User: Which surface of HybE, the [NiFe]-hydrogenase assembly chaperone from Exilibacterium tricleocarpae, does this 70-residue minibinder cover? Here are the two chains I start from.
Target, HybE: MVADMTKAVGELESCFRQIQQQRMRDMPILNKALQVAAVGFHPWREFWMGVLITPWFANLVLLPAAAGAGTLPAPGSSASFAFPAGRFTFISAREAGIGTFLSCSLLSPVFELRTQQQAEEMAREAIRTIMRSHTANRSDNGTHDAVPDKISRRRFLARLAASDTDAAATADKRSDRL
Starting binder: SKEDKKYKKLLKKQEKELNKFLDKYEKKNPKAYKKMRKFIAKKAKEGKPFPLLQLEDFKDIIDYYFKKNK

In silico complex, binder last:
């Protein structure tokens, strides 16, 4: 399972590096401080789950963990999943070389991220927050949007990246005794 | 193929909505407006999806682009 995940994640990264070179070359607003990187991928249910960072997005990604691991909706269709932090809606996508997978926007545009290290720390923090936070339950009047859409999520994650990434990046650099 | 036709329809719908959103910048910066319209039209003609960019993500990118271009 983990060995297969490493290969699938590597193929995901290679796919989006090719996309950057071939389909996004003249995109007016790429964040040149960022590179394609898959961050924090781990098994979750029938998927390998993590964050894909590129110069134009940071998205939560669900890759099918095994051949025939459930039927994904047709590309362009959506699927929702419950996480400890709430319910997230994913859009099905298909790319050559990696097949069909699910994606949910976390941060777009990614221009407020100033370094790759900051972006990768934000991604790790986002995963931890999504998988841990389950007490934000019922602050509403009858609408149970437990998980805000990407605009609210984006602002939340950008604030965490500006604050926690500095502290976490320093801690990572100073993991000297471990 | 069927899936390519479905994506092509989606891209055309997104192009229409992006151009409508972009219209707010036409008077403020006509030069950048024309460039962005040409870019969007070129990508729609190629019939390929904007890779993992949702419509709202692209709107945020457009707003940022015009903030950076006078």
């Amino acid at each position: 399972m983990v060995a297969d995940m490493t290969k699938a994640v590597g193929e995901l990264e290679s796919c989006f590096r090719q996309i950057q070179q071939q389909r996004m070359r003249d995109m007016p607003i790429l964040n040149k401080a960022l590179q394609v990187a898959a961050v924090g991928f781990h098994p979750w249910r029938e998927f390998w789950m993590g964050v894909l960072i590129t110069p134009w997005f940071a998205n939560l990604v669900l890759l099918p963990a095994a051949a025939g691991a459930g039927t994904l909706p047709a590309p362009g269709s959506s699927a929702s999943f419950a996480f400890p932090a709430g319910r997230f809606t994913f859009i099905s996508a298909r790319e050559a070389g990696i097949g069909t997978f699910l994606s949910c926007s976390l941060l777009s545009p990614v221009f407020e991220l100033r370094t790759q290290q900051q972006a990768e720390e934000m991604a790790r923090e986002a995963i931890r927050t999504i998988m841990r936070s389950h007490t934000a339950n019922r602050s509403d009047n009858g609408t149970h949007d437990a998980v805000p859409d990407k605009i609210s999520r984006r602002r939340f994650l950008a604030r965490l990246a500006a604050s926690d990434t500095d502290a976490a990046a320093t801690a990572d650099k100073r993991s000297d005794r471990l | 193929s069927k899936e390519d036709k479905k994506y092509k329809k989606l891209l055309k719908k997104q192009e229409k909505e992006l151009n409508k959103f972009l219209d707010k910048y036409e008077k403020k910066n006509p030069k950048a407006y024309k460039k962005m319209r040409k870019f969007i039209a070129k990508k729609a003609k190629e019939g390929k999806p904007f890779p993992l960019l949702q419509l709202e993500d692209f709107k945020d990118i457009i707003d940022y682009y015009f903030k950076k271009n006078k």

Reply: It covers a largely greasy surface with charged spots around it. On the target, F16, I19, R23 and M24 lie on a helix, D26 to I29 and W56 on loops, F57, N59, R94, F101, S103 and S105 on strands, and S108 to F111 on another loop. The binder's first helix brings E3 to the target's R94 and Y7 to its P75. Its second helix lays F39 over D26, M27 and P28, while K43 hydrogen-bonds to the backbone of R23. The loop that follows puts P51 and L52 into the greasy part, and the third helix reaches S105 and S108 with D57, I29 and P109 with I61, and F111 with Y64. Structures and outcomes here are all computed, and no experiment stands behind any statement about binding.

User: Take the third helix first. What does the mutant E56->Q/D57->T/Y64->L do?

Reply: It scores below the starting design, which stays the running best. Before the changes, the binder's D57 hydrogen-bonds to the target's S105 and rests against S108, Y64 stacks against F111, and E56 makes only slight contact with K150. The mutant's predicted placement is too uncertain to read new contacts from. Losing an acid and an aromatic ring may both hurt, but the three changes can't be separated.

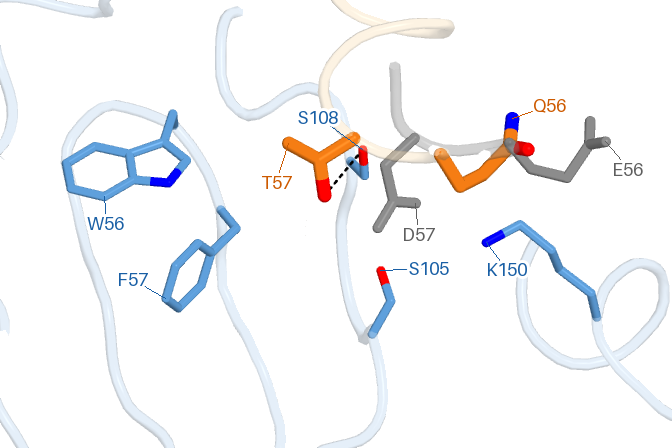
Close-up of E56->Q and D57->T near the target's W56, F57, S105, S108 and K150, with the old side chains gray, the new ones orange and the target's residues blue. Each close-up shows one of several predicted models, with close polar atoms joined by dashes; the description keeps to bonds found in a majority of the models.

User: Next is the loop, with K48->H/P51->A/L52->G. How does that compare?

Reply: Predicted affinity rises, and this mutant becomes the running best. H48 now packs against the target's R23, which K48 hardly met. A51 gives up I19 but keeps M24, gains contact with W56, and still hydrogen-bonds to W56 through its own backbone. G52 loses all of L52's packing on F16, F57, F101 and S103, yet its backbone bond to N59 remains. Elsewhere, the binder's E46 gains a salt bridge with R23. Smaller loop residues may let the backbone sit well here, though the trial doesn't show which change helps.

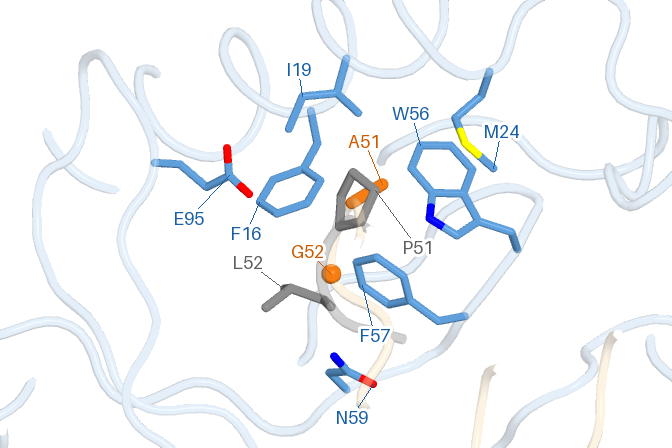
Close-up of P51->A and L52->G beside the target's F16, I19, M24, W56, F57, N59 and E95.

User: On that background, what about D60->S on the third helix?

Reply: The change is predicted to be tolerated, with a score about level with the running best, which is kept. D60 forms a salt bridge with the target's R154; S60 has no charge and only grazes S108, P109 and R154. That bridge probably adds little to the predicted binding.

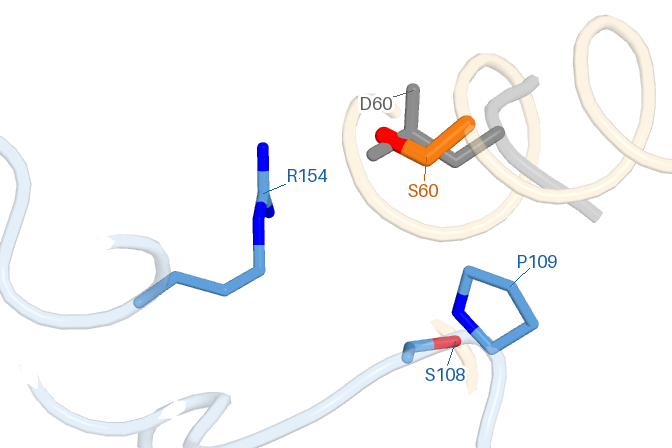
Close-up of D60->S with the target's S108, P109 and R154.

User: And H48->D, in the loop facing R23?

Reply: It is predicted to be harmless, no more, so H48 stays. Packing on the target's R23 is replaced by a salt bridge with it, but the new acid also sits near the target's E95. Attraction to one and repulsion from the other may roughly cancel.

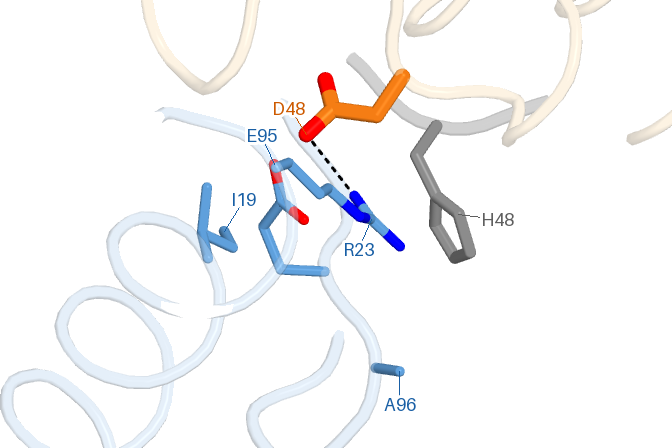
Close-up of H48->D near the target's I19, R23, E95 and A96.

User: What if the small loop residue is made large, G52->F?

Reply: This mutant is predicted to bind more weakly, and the running best stands. F52 does find contacts, on the target's F16, A93, E95 and F101, but the backbone bond from G52 to N59 disappears. So do A51's packing on M24, its backbone bond to W56, and E46's salt bridge with R23, while D57 gains a salt bridge with R153. The likely reason is size: the bulky ring seems to cost the loop more than it brings.

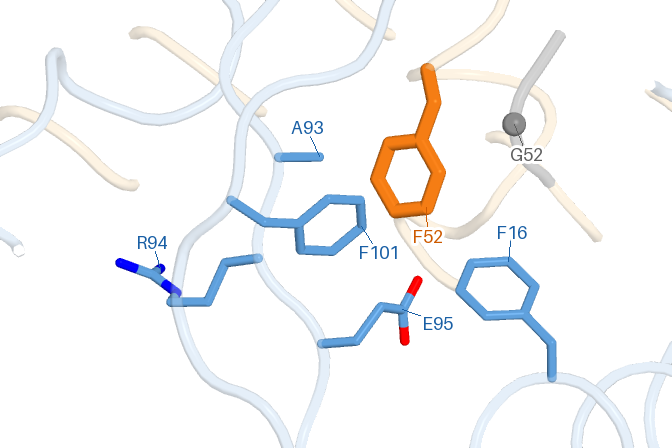
Close-up of G52->F with the target's F16, A93, R94, E95 and F101, the old binder laid onto the new pose.

User: Two residues along, how does Q54->Y fare?

Reply: It scores below the running best, so Q54 remains. Q54 packs on the target's I91 and hydrogen-bonds to the backbone of S103. Y54 keeps both and adds contacts with C104 and S105, and D57 picks up a salt bridge with K150. Against that, A51 loses M24 and Y64 loses P109. The contacts don't clearly account for the drop.

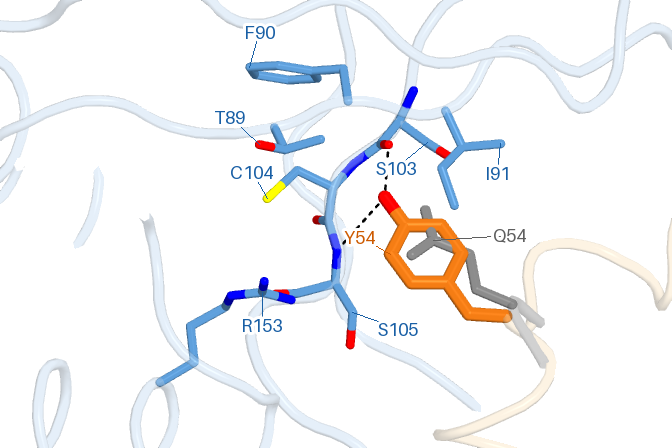
Close-up of Q54->Y around the target's T89, F90, I91, S103, C104, S105 and R153.

User: Then P49->F, at the start of the same loop?

Reply: Its score is practically unchanged, and the running best is kept. P49 packs on the target's A93, whereas F49 settles on nothing in particular. E46's salt bridge with R23 and A51's packing on W56 also go. Position 49 seems to matter little to the prediction.

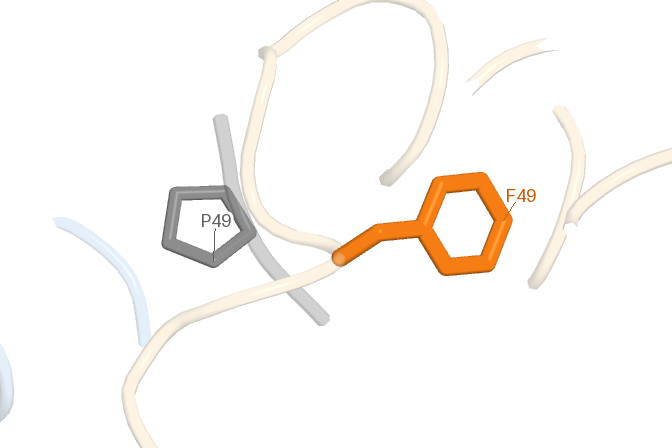
Close-up of P49->F, the old binder laid onto the new pose, with no target residue near enough to be drawn.

User: What does the mutant F39->Y/Q54->E/D57->E give?

Reply: Together these changes are predicted to be harmful, and the running best holds. Y39 still packs on the target's M24 and M27 and adds R23. E54 keeps I91 and gains a salt bridge with K150, but drops the bond to the backbone of S103. E57 keeps its bond to S105 and trades packing on S108 for packing on S105. L10 also loses G76. One plausible cost is the lost bond at S103, but no single change can be blamed.

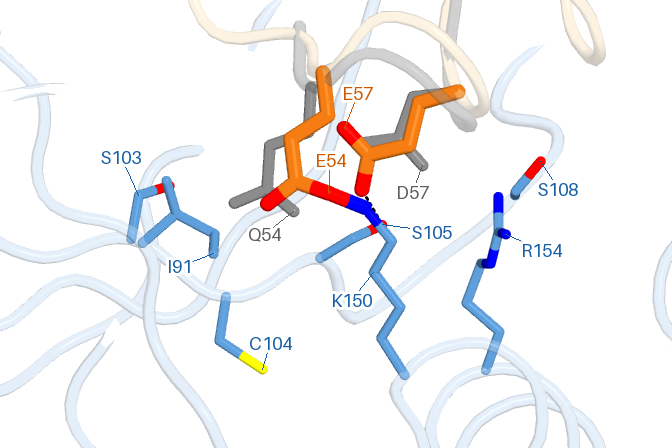
Close-up of Q54->E and D57->E near the target's I91, S103, C104, S105, S108, K150 and R154.

User: Turning to the first helix, what about E3->M/Y7->A/P49->F?

Reply: Predicted affinity falls, and nothing is carried forward. Y7 packs on the target's P75 and G76, and A7 reaches neither. M3 makes no lasting contact where E3 had a slight one with A74, and L10 loses G76. Since P49->F alone is neutral, the loss probably comes from E3->M, Y7->A or both, with the missing aromatic ring a reasonable suspect.

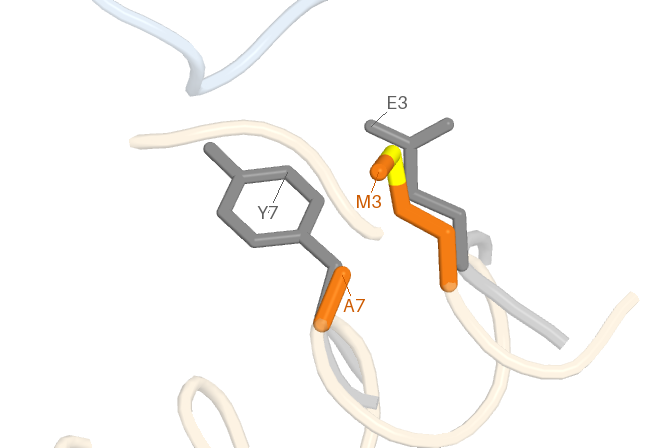
Close-up of E3->M and Y7->A, the old binder laid onto the new pose, with no target residue near enough to be drawn.

User: Does F39->I/E46->D/Q54->N change the picture?

Reply: Hardly: it comes out about even with the running best, which stays in place. I39 keeps the target's M27 and exchanges M24 for P28. D46 loses E46's salt bridge with R23, and N54 still packs on I91 but no longer bonds to the backbone of S103. A greasy residue at 39 is perhaps enough to hold that spot, though small gains and losses could be hidden in the sum.

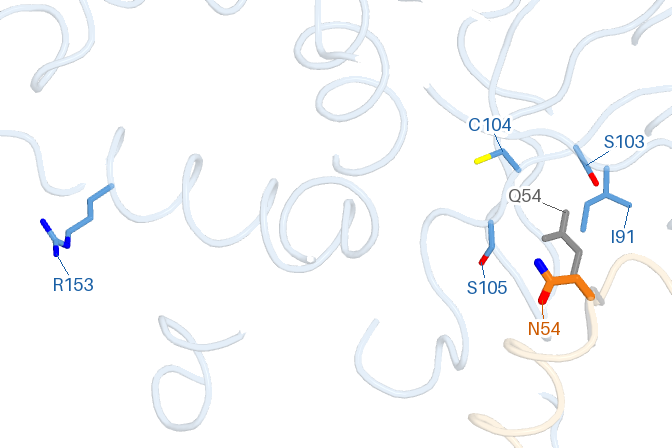
Close-up of Q54->N with the target's I91, S103, C104, S105 and R153.

User: And F39->H/G52->F/L53->I?

Reply: This one is predicted to be strongly damaging, far below the running best. H39 packs on the target's M27 and P28 but not M24. F52 touches only A93 and loses the backbone bond to N59, while I53 keeps L53's contacts with W56 and F57. A51's hold on M24 and E46's salt bridge with R23 also vanish. G52->F is already harmful alone, so it likely contributes; how much the other two add is unclear.

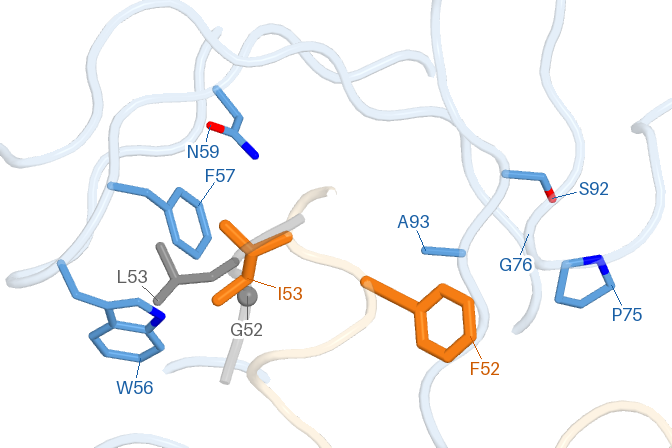
Close-up of G52->F and L53->I near the target's W56, F57, N59, P75, G76, S92 and A93, the old binder laid onto the new pose.

User: What about M36->L, on the second helix?

Reply: The change is predicted to be advantageous, and L36 joins the running best. M36 packs on the target's M27; L36 packs on M27 and I29. F39 also gains R23, while H48 and D57 gain backbone bonds to R23 and S108. D60 loses its salt bridge with R154. The extra greasy contact with I29 is a likely part of the gain.

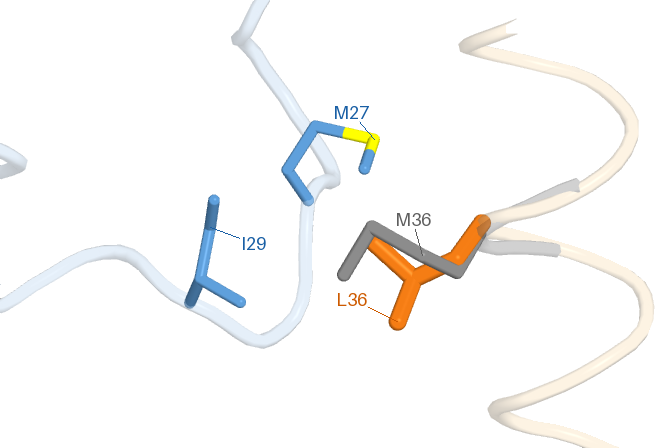
Close-up of M36->L with the target's M27 and I29, the old binder laid onto the new pose.

User: One turn or so further on, how does K43->E do?

Reply: It is predicted to bind much more tightly and becomes the running best. K43 packs on the target's R23 with two positive charges close together; E43 forms a salt bridge with the same arginine. P49 gains E95 and Y65 gains I29, while H48 loses its backbone bond to R23 and F58 loses I29. Swapping repulsion for attraction is the natural explanation, and this is a single change.

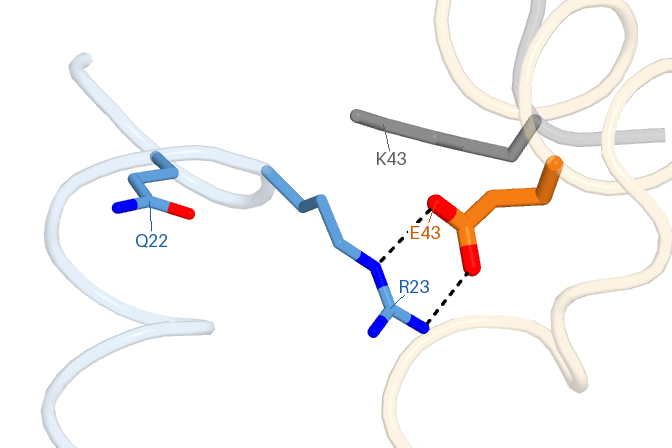
Close-up of K43->E with the target's Q22 and R23.

User: Back on the first helix, what follows from D4->S?

Reply: Little follows; the score barely moves and D4 is kept. D4 has a salt bridge with the target's R94, and S4 only brushes it. The binder's E3 also pairs with R94, which may be why the loss is tolerated.

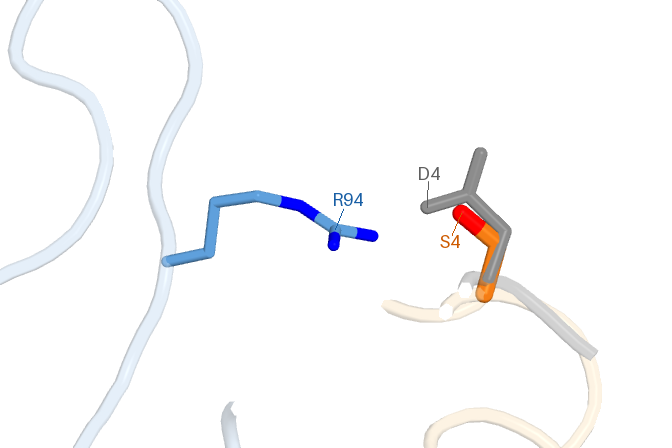
Close-up of D4->S with the target's R94.

User: And the mutant E3->L/E43->R/G52->D?

Reply: It scores far below the running best, which is unchanged. L3 packs on the target's A74 but loses P75 and the salt bridge with R94. R43 loses the salt bridge with R23 and finds no stable partner. D52 loses the backbone bond to N59 and lies near the like-charged E95, and A51 loses its contacts with M24 and W56. Unfavorable charge is the likely theme, but the shares can't be divided.

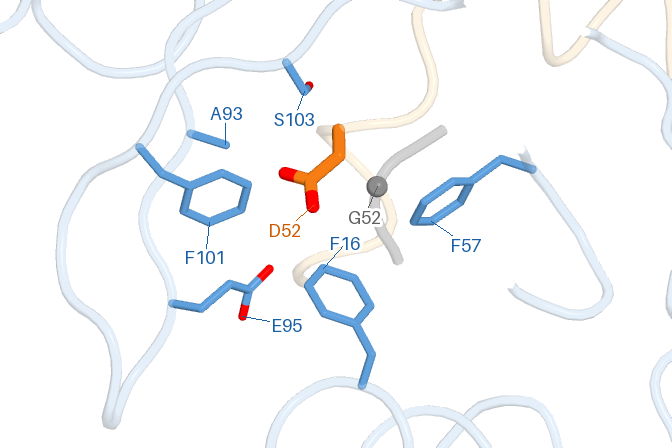
Close-up of G52->D near the target's F16, F57, A93, E95, F101 and S103.

User: How about F58->L on the third helix?

Reply: It makes no real difference, and F58 stays. F58 only skims the target's I29, and L58 doesn't reach it steadily, while P49 gains A93. With so little contact to lose, a neutral result is unsurprising.

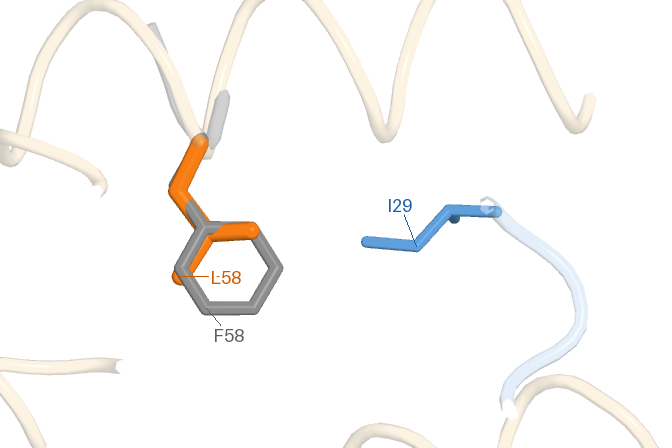
Close-up of F58->L with the target's I29.

User: And Y65->R, near the end of that helix?

Reply: This is predicted to be tolerated, with no clear shift from the running best, so Y65 remains. Y65 packs on the target's P28, I29 and F111. R65 keeps only P28, adding a hydrogen bond to its backbone. That polar contact may make up for the lost greasy ones.

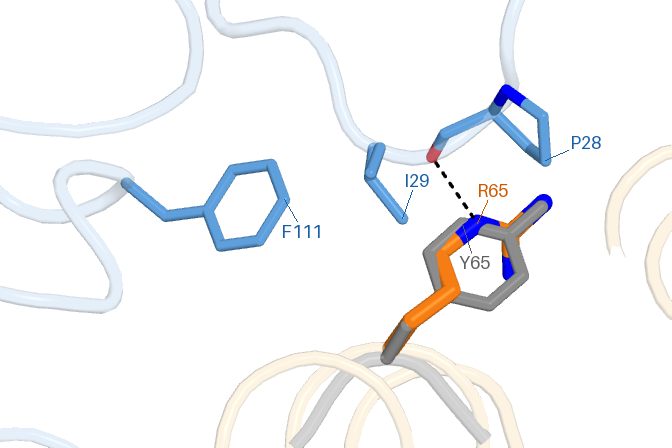
Close-up of Y65->R with the target's P28, I29 and F111.

User: So which design ends up on top, and what does it carry?

Reply: The best is the K43->E mutant, which combines M36->L, K43->E, K48->H, P51->A and L52->G. It is predicted to bind far more tightly than the starting design.
Final binder: SKEDKKYKKLLKKQEKELNKFLDKYEKKNPKAYKKLRKFIAKEAKEGHPFAGLQLEDFKDIIDYYFKKNK

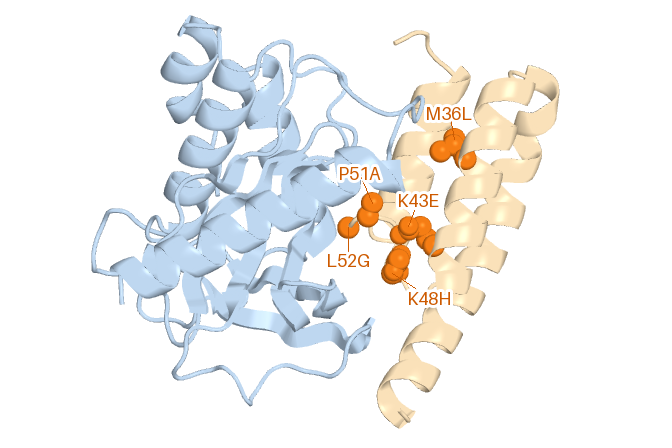
The whole final complex, with the target pale blue, the binder pale orange, and the side chains that differ from the start shown as orange spheres.

User: What does this target want from a binder, then?

Reply: The predictions favor an acid at 43 above all, facing the target's R23; lysine there is much worse, and arginine appears only in a mutant that fails badly. At 36 they favor leucine, against M27 and I29. Position 39 suits a greasy residue over M24 and M27: phenylalanine is kept and isoleucine passes in a neutral combination, while tyrosine and histidine occur only in losing ones.

In the loop, glycine at 52 is the choice to keep. Phenylalanine is harmful there, and aspartate, close to the target's E95, belongs to a poor combination. Alanine at 51 arrived together with G52 and H48, so its own worth is unproven. Q54 serves well against I91 and S103; tyrosine is worse, despite its added contacts.

E3, Y7, D57 and Y64 are sensible to retain, as acids near R94 and S105 and aromatics on P75 and F111, but the evidence comes only from combined changes. Positions 4, 48, 49, 58, 60 and 65 each tolerate the single change tried, so they offer some freedom. What to avoid is positive charge facing R23, bulk at 52, and judging a change by how many contacts it adds.